# A minibinder against a Bogoriellaceae hexapeptide repeat protein

A tryptophan in one of the target's loops marks this site, offering a broad ring with an aspartate and a histidine nearby. The target is a transferase family hexapeptide repeat protein from Bogoriellaceae, possibly a single domain of it, and the binder is a helical 72-residue miniprotein. All structures and binding effects here, however believable, are computed and not measured.

Target sequence: MRRKKNYIEFDDDNGVTRRYYRHPNGGGLVEASATVDPEAYVSPNAYIDPGARVHARAVIGAGAWIDRDAQIGPGARIGDRAHVGASAIVSPRAVIGKRATIGAQARIGERVEVIADDVVPEGFTIEVQDGDNPARSVRQRVGADASRAA

Starting binder: MEIIREVVENASPELAWELVERLEGSSDKANMLAFRMYMLAWQAERAKDDAERQEYKDKAEKTARELEELLQ

Predicted starting complex, target first:
Amino acid sequence: MRRKKNYIEFDDDNGVTRRYYRHPNGGGLVEASATVDPEAYVSPNAYIDPGARVHARAVIGAGAWIDRDAQIGPGARIGDRAHVGASAIVSPRAVIGKRATIGAQARIGERVEVIADDVVPEGFTIEVQDGDNPARSVRQRVGADASRAA
Amino acid sequence: MEIIREVVENASPELAWELVERLEGSSDKANMLAFRMYMLAWQAERAKDDAERQEYKDKAEKTARELEELLQ
């Protein structure tokens, strides 16, 4: 029985046809290859792109964009219109502020708070120093190695 | 819709978000295409050079044509 059609087809920027499904908890759109835990909340105007992983109790705000292969840890909160870049890792219970940008391959540590409108550069790692003192607006830069791929 | 053209030409994330809001309550396909235009405008704004920016603008043009056809 086909209650409804069930996915929206979209040709991505490489010409690959992708299928997006409404996530039951919140109604946001999830690409077929992404893995989104049933207990994660995905707001109606949020988008979860190919290969992304969104773990239990994560909350994805309206207009948020979880880019391909990004990982959103358990209990993390992604603010409205935030962008979590490709392959970025947002660790458990981290809080990403509204309209913040998490650069590709960046890593946001457990319980880190990235403030609204902030930009975490590609490849940067942000973590809480003492572990039991959550960083509400602390950004501790742990930059990538200086040796760059040529 | 004139705003669709303006988003493509200017690669403006703010205009694209306005398009997303205007199409709230439209079909799921229209909503997704509008959001894709928003993402592409966002990427174009952050492009590191003109070639990359043009690549995102070209993709936005393709997406815009799909959206325009859907809305007719």

Binder helix 3 initially lies across target Ile8, Phe10, Tyr20, Tyr47 and Trp65, while helix 2 meets target Gly63 and Arg81. Each trial mutates the parent sequence, meaning the best design so far.

## The binder's loop and central helix

For p.Glu24Met in trial 1, predicted binding is steady. This binder loop residue trades a hydrogen bond to target Asn45 for nonpolar contact with it, suggesting that the bond is dispensable. The parent sequence keeps Glu24.

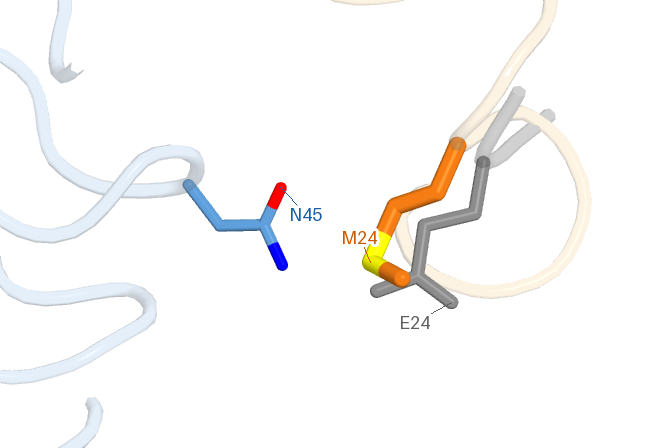
The p.Glu24Met mutation beside target Asn45, with the old side chain gray, the new one orange and target residues blue. These views use one predicted model apiece and draw its polar contacts as dashes; the discussion ignores those that don't recur across predictions.

Trial 2, with p.Glu24Leu, p.Asp28Ser, p.Phe35Trp and p.Arg36Ile, is probably far looser than the parent sequence. The original residues meet target Asn45, Arg22, Tyr47 and Phe10, respectively. The variant has no reliable placement on the target, so the cause cannot be traced.

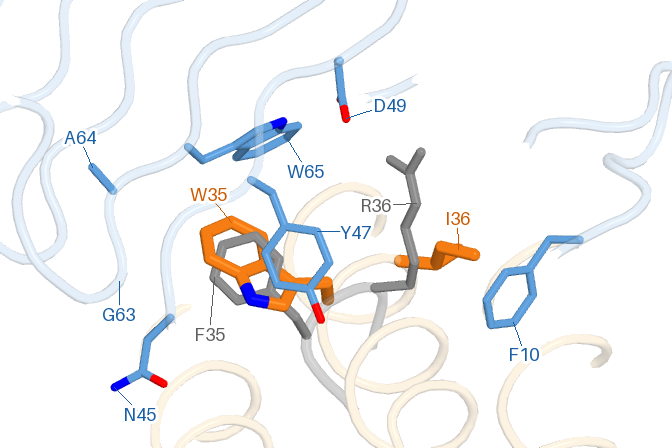
The p.Phe35Trp and p.Arg36Ile mutations near target Phe10, Tyr47 and Trp65.

## Target Asp49 and Arg22

In the p.Met39Lys variant of trial 3, the binder's predicted hold is stronger. Like methionine, this helix 3 lysine rests against target Trp65, but it adds a salt bridge to target Asp49. A long carbon chain with a charged tip seems to serve both neighbours. Lys39 is carried forward.

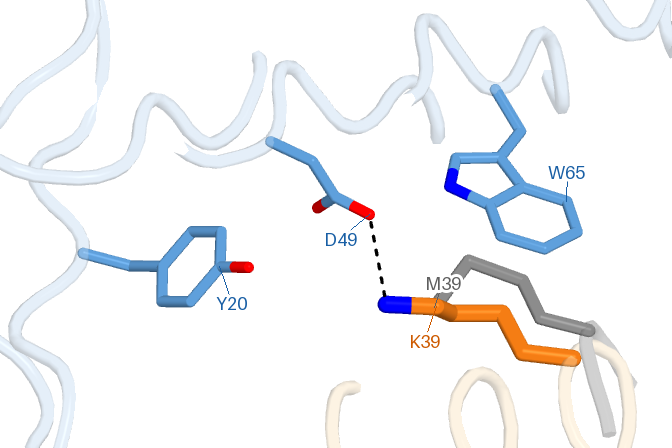
The p.Met39Lys mutation with target Tyr20, Asp49 and Trp65.

Predicted binding under p.Asn31Gln, trial 4, is improved. Binder Asn31 makes a backbone hydrogen bond with target Tyr47, while glutamine hydrogen-bonds to target Arg22, plausibly because it reaches one carbon farther. Gln31 joins the parent sequence.

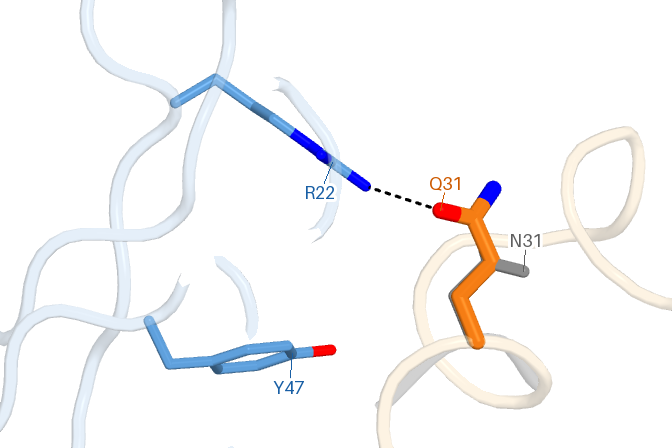
The p.Asn31Gln mutation with target Arg22 and Tyr47.

## Target Tyr47 and Arg81

For p.Trp17Tyr, p.Gln31His, p.Met32Tyr and p.Phe35Met in trial 5, predicted binding is much lower. Binder Tyr17 and His31 hydrogen-bond to target Asn45, but the bond to target Arg22 goes. Position 32 loses target Ile8 and Leu29, and position 35 loses Gly63 and Trp65. Binder Glu14 and Tyr38 also release target Arg81. The new bonds apparently cannot offset these losses, and the set is dropped.

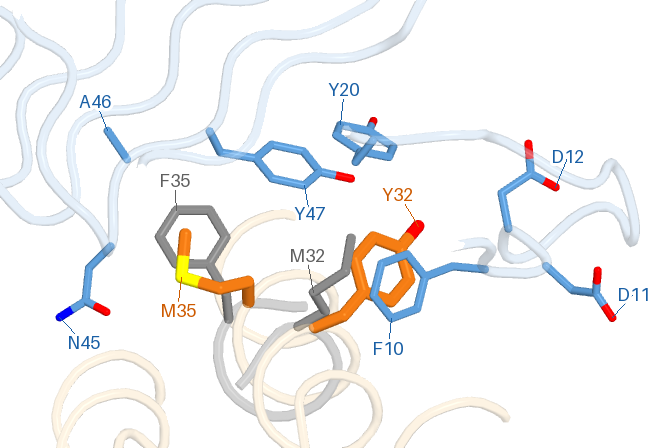
The p.Met32Tyr and p.Phe35Met mutations near target Phe10, Tyr20, Asn45 and Tyr47.

Trial 6 combines p.Glu24Met, p.Arg36Lys, p.Tyr38Gln and p.Gln43Glu, and is probably far looser than the parent sequence. Binder Gln38 lacks tyrosine's hydrogen bond to target Arg81, and Lys36 lacks arginine's to the target Asp11 backbone. Position 43 still only grazes target Trp65, while binder Met32 slips off Tyr47 and Phe35 off Gly63. Since Met24 alone appears neutral, suspicion falls on the other mutations or their combination.

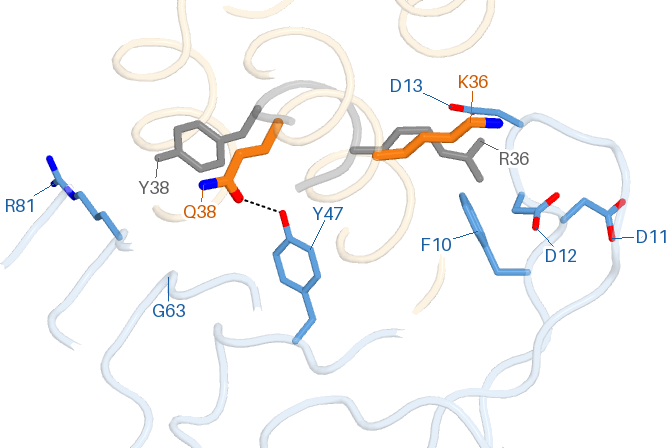
The p.Arg36Lys and p.Tyr38Gln mutations near target Phe10, Asp11, Asp13 and Arg81.

With p.Asp28Ser, p.Phe35Trp, p.Tyr38Arg and p.Lys39Leu in trial 7, the predicted hold is much weaker. Serine and leucine cannot reproduce the salt bridges to target Arg22 and Asp49, and arginine puts a positive charge where tyrosine bonds to target Arg81. Without a trustworthy pose, these remain chemical guesses.

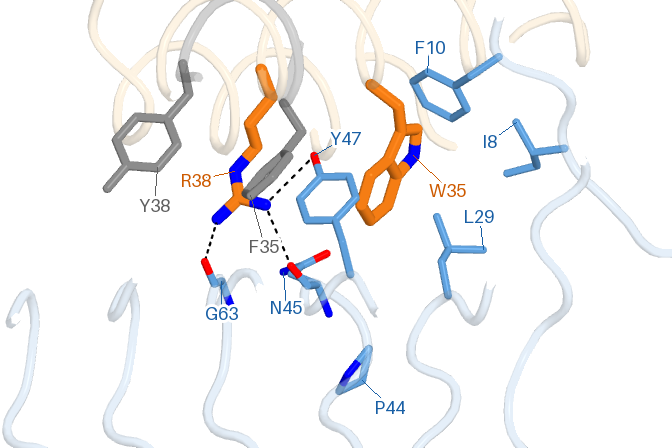
The p.Phe35Trp and p.Tyr38Arg mutations near target Asn45, Tyr47 and Gly63.

## The end of helix 3

Predicted binding under p.Arg46Ser, trial 8, is impaired. Binder Arg46 only brushes target His83, Thr101 and Val119, and serine makes no lasting contact. Binder Trp42, one turn away, also loses His83, so the arginine may help to position that ring. Arg46 stays.

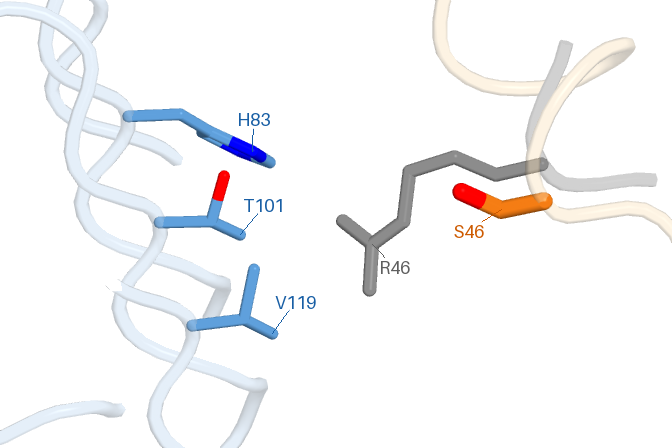
The p.Arg46Ser mutation with target His83, Thr101 and Val119.

## The patch around target Phe10 and Tyr47

For p.Lys29Met, p.Met32Ala, p.Arg36Glu and p.Asp49Ser in trial 9, predicted binding is lower. Binder Met32 nestles among target Ile8, Phe10, Tyr20, Leu29 and Tyr47, whereas alanine keeps only Phe10 and a backbone hydrogen bond with Tyr47. Binder Glu36 hardly reaches Phe10 and brings negative charge near target Asp13. Position 29 moves from Phe10 to Ile8, the binder's position 49 stays off the interface, and its Tyr38 loses target Arg81. Thinner packing and charge repulsion may both contribute.

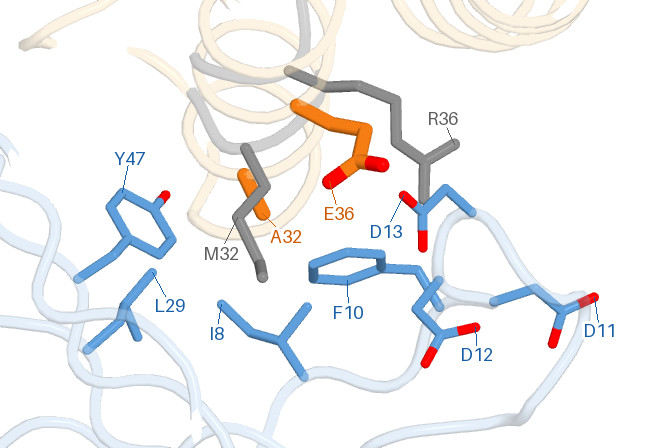
The p.Met32Ala and p.Arg36Glu mutations near target Ile8, Phe10, Asp13 and Tyr47.

Trial 10, with p.Glu24Tyr, p.Met32Ile, p.Arg36Leu and p.Lys39Ile, is probably far looser than the parent sequence. Binder positions 24, 36 and 39 still touch target Asn45, Phe10 and Trp65 but give up their hydrogen bonds or salt bridge. Binder Ile32 misses target Tyr20 and Tyr47. Added hydrophobicity seems a poor substitute for those specific contacts.

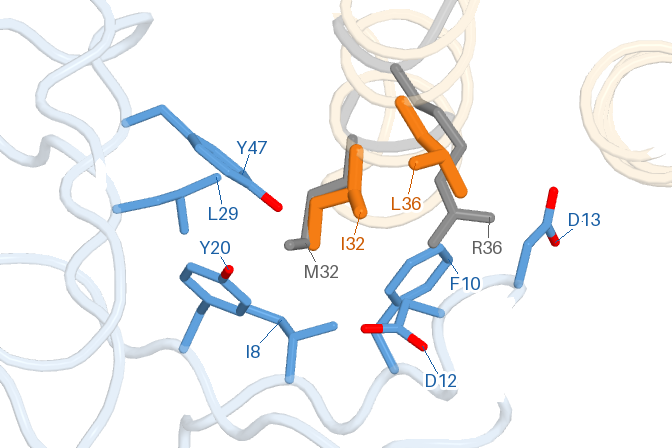
The p.Met32Ile and p.Arg36Leu mutations near target Ile8, Phe10, Tyr20 and Tyr47.

In the p.Phe35Leu variant of trial 11, the predicted hold is much weaker. The binder's phenyl ring spans target Tyr47, Gly63 and Trp65, while leucine meets only Asn45. Glycine leaves the target backbone exposed, which probably suits a flat ring better than a short, branched chain. Phe35 stays.

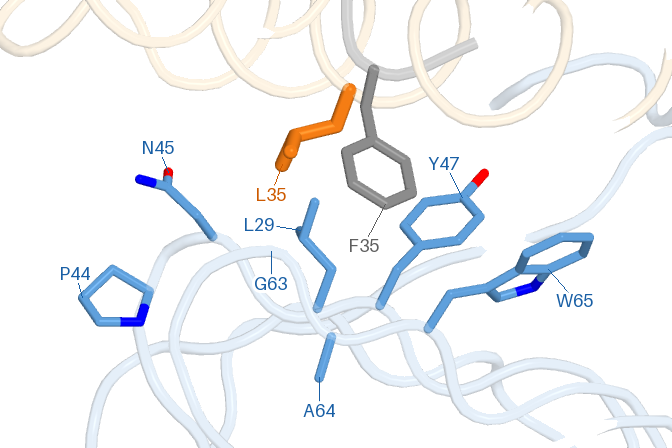
The p.Phe35Leu mutation near target Asn45, Tyr47, Gly63 and Trp65.

## The rim at target Arg81 and His83

Predicted binding under p.Pro13Glu, p.Gln43Trp, p.Lys62Arg and p.Glu66Lys, trial 12, is improved. In binder helix 2, Glu13 forms a salt bridge with target Arg81, which proline scarcely reaches. In helix 3, Trp43 lies against target Trp65 and His83, where glutamine offers only a glancing contact. Helix 4 positions 62 and 66 have no persistent target contact before or after. The new bridge and ring packing are plausible causes, though neither is isolated. All four mutations enter the parent sequence.

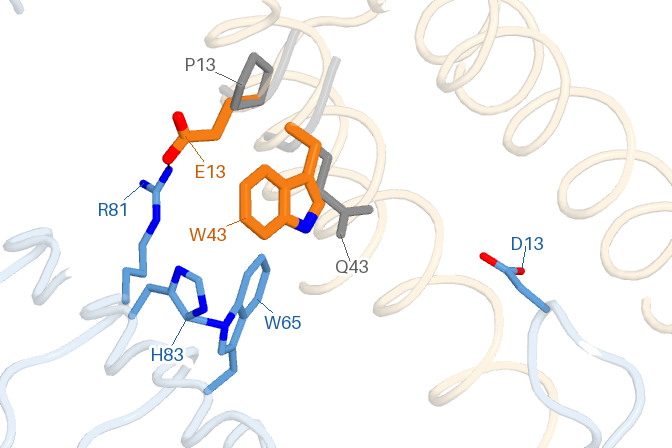
The p.Gln43Trp and p.Pro13Glu mutations near target Trp65, Arg81 and His83.

## The middle of the interface

For p.Met32Ile alone in trial 13, predicted binding is much lower. Isoleucine keeps target Phe10 and Tyr47 but loses Ile8, Tyr20 and Leu29. The binder shifts, breaking the bridges from its Glu13 and Glu14 to target Arg81 and a backbone hydrogen bond that its Gln31 makes with Tyr47. Methionine's long, flexible chain probably fits this patch in a way isoleucine cannot, and it is retained.

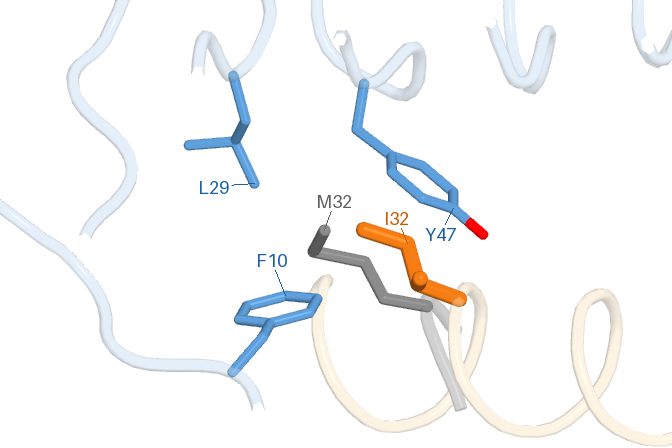
The p.Met32Ile mutation with target Phe10, Leu29 and Tyr47, the old binder laid onto the new pose.

Trial 14, p.Val20Gln, is probably far looser than the parent sequence. In helix 2, valine skims target Asn45 and glutamine skims Tyr47, which does not explain so large a change. Elsewhere, binder Arg62 gains a salt bridge to target Asp13, but Glu14, Phe35 and Trp42 lose target Arg81, Gly63 and Thr101, respectively. Val20 may support the binder's own packing, and it stays.

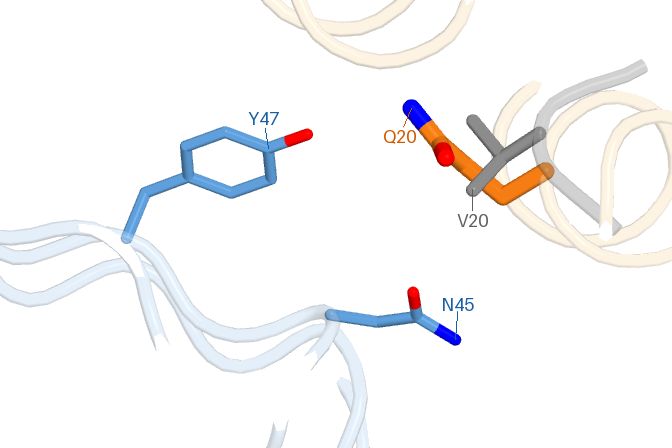
The p.Val20Gln mutation with target Asn45 and Tyr47.

In the p.Lys39Ile variant of trial 15, the predicted hold is much weaker, and no dependable pose emerges. Isoleucine cannot bridge to target Asp49. Yet the starting methionine also lacks that bridge and still sits on target Trp65, so branching or shorter reach may add to the cost. Lys39 stays.

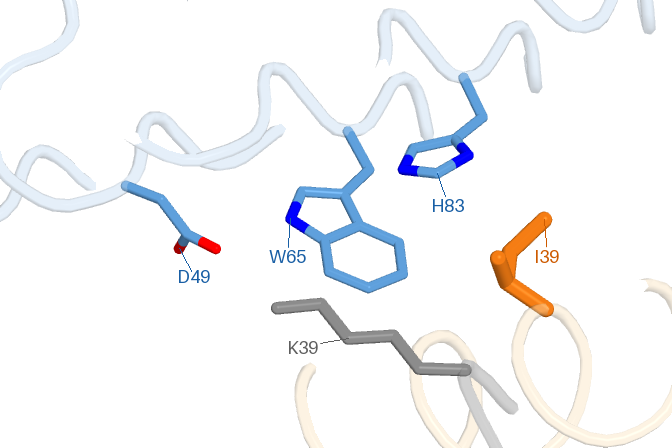
The p.Lys39Ile mutation with target Asp49, Trp65 and His83.

Predicted binding under p.Phe35Ile, trial 16, is severely impaired. Isoleucine touches target Asn45 and Tyr47 but leaves Gly63 and Trp65. The binder shifts, bringing its Trp17 onto Asn45 while its Met32 and the backbone bond of its Gln31 lose Tyr47. As with leucine, a branched chain seems unable to replace the ring.

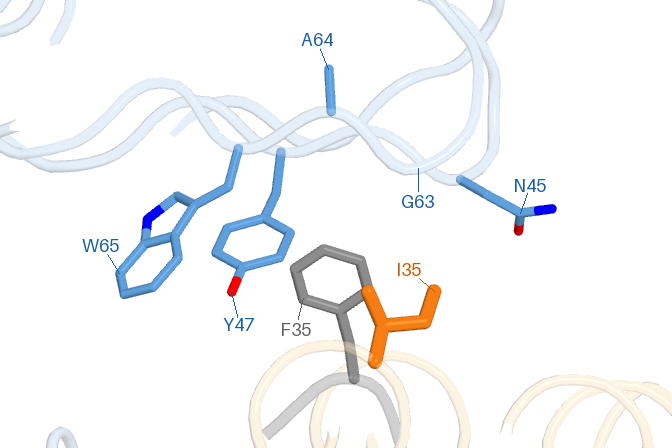
The p.Phe35Ile mutation near target Asn45, Tyr47, Gly63 and Trp65.

For p.Phe35Met in trial 17, predicted binding is much lower. Methionine retains only target Tyr47. Binder Lys39 gains contact with that tyrosine, while Gln31 loses its backbone bond with it. Since an unbranched chain fares poorly too, the ring's breadth is the likelier requirement. The parent sequence keeps Phe35.

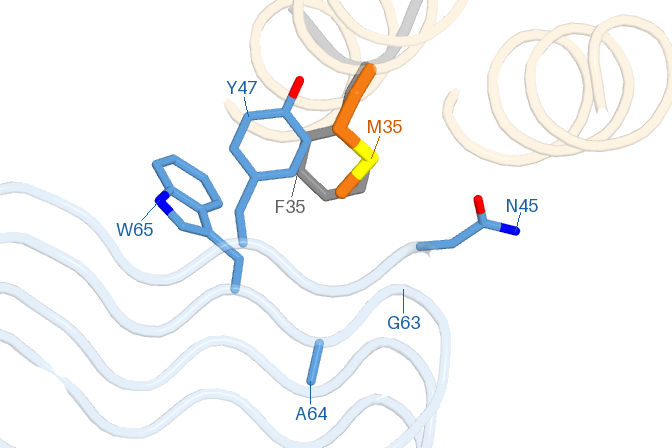
The p.Phe35Met mutation near target Tyr47, Gly63 and Trp65.

## Across helices 2 and 3

Trial 18, with p.Glu13Tyr, p.Gln31Val, p.Arg36Lys and p.Trp43Asn, is probably far looser than the parent sequence. Binder Tyr13 and Asn43 make no sustained target contact, Val31 forfeits the hydrogen bonds to target Arg22 and Tyr47, and Phe35 leaves target Gly63. Binder Lys36 keeps target Phe10 and adds a salt bridge to Asp13, apparently too little to compensate.

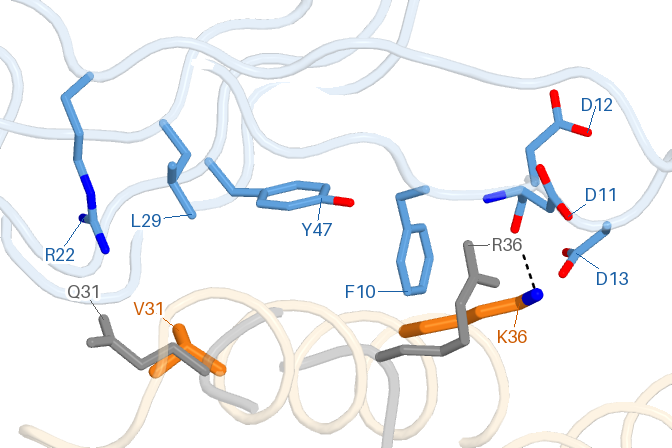
The p.Arg36Lys and p.Gln31Val mutations near target Phe10, Asp13, Arg22 and Leu29.

With p.Leu15Pro, p.Glu24Gln, p.Met32Tyr and p.Phe35Met in trial 19, the predicted hold is much weaker. Binder Gln24 loses the hydrogen bond to target Asn45, Tyr32 loses target Leu29, and Met35 loses target Trp65. Position 15 stays clear of the target, though proline could distort helix 2. Met35 is costly alone, so this trial says little about the other mutations.

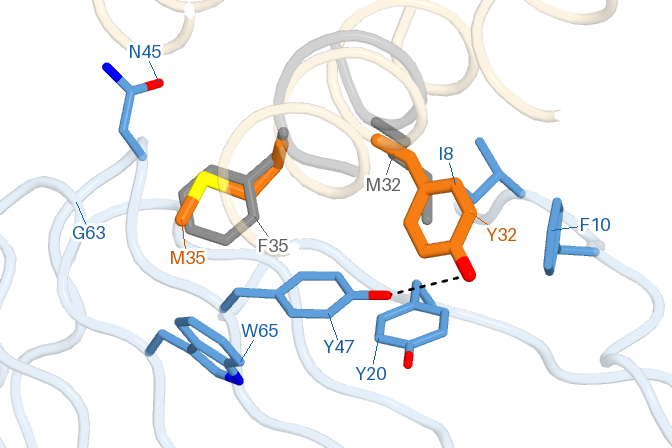
The p.Met32Tyr and p.Phe35Met mutations near target Phe10, Tyr20, Tyr47 and Trp65.

## The resulting interface

The best design comes from trial 12 and carries p.Pro13Glu, p.Asn31Gln, p.Met39Lys, p.Gln43Trp, p.Lys62Arg and p.Glu66Lys. It is predicted to bind far better than the starting design, with a confidently modelled interface.

Final binder: MEIIREVVENASEELAWELVERLEGSSDKAQMLAFRMYKLAWWAERAKDDAERQEYKDKAERTARKLEELLQ

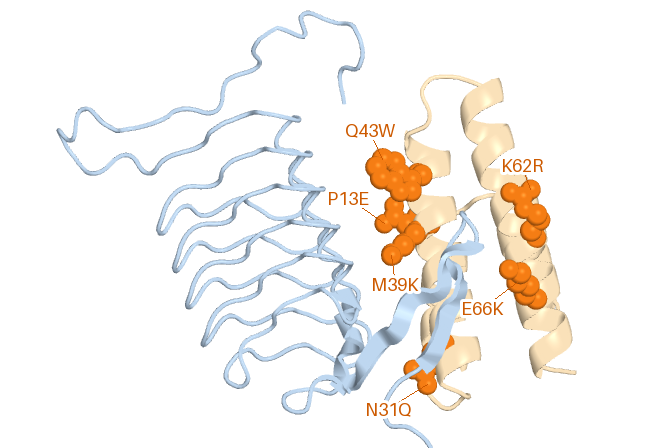
The whole final complex, with the target pale blue, the binder pale orange and side chains that differ from the start as orange spheres.

The predictions favor a nonpolar centre on binder helix 3: flexible Met32 in the patch formed by target Ile8, Phe10, Tyr20, Leu29 and Tyr47, and a phenyl ring at 35 across target Tyr47, Gly63 and Trp65. Binder Lys39 suits the pairing of target Trp65 with Asp49, and Gln31 supplies a polar group that reaches target Arg22.

Other contacts belong to the favored design without having been tested singly. Binder Trp42 and Trp43 cover target Trp65 and His83, while Glu13, Glu14, Trp17 and Tyr38 surround target Arg81. Binder Asp28 pairs with target Arg22, Lys59 with Asp13, and Arg36 rests on Phe10. Binder position 24 appears to accept either glutamate or methionine.

The predictions argue against isoleucine at binder positions 32 and 39, and against leucine, isoleucine or methionine at 35. They also favor keeping binder Val20 and Arg46, whose light contact with the target understates the modelled cost of replacing them.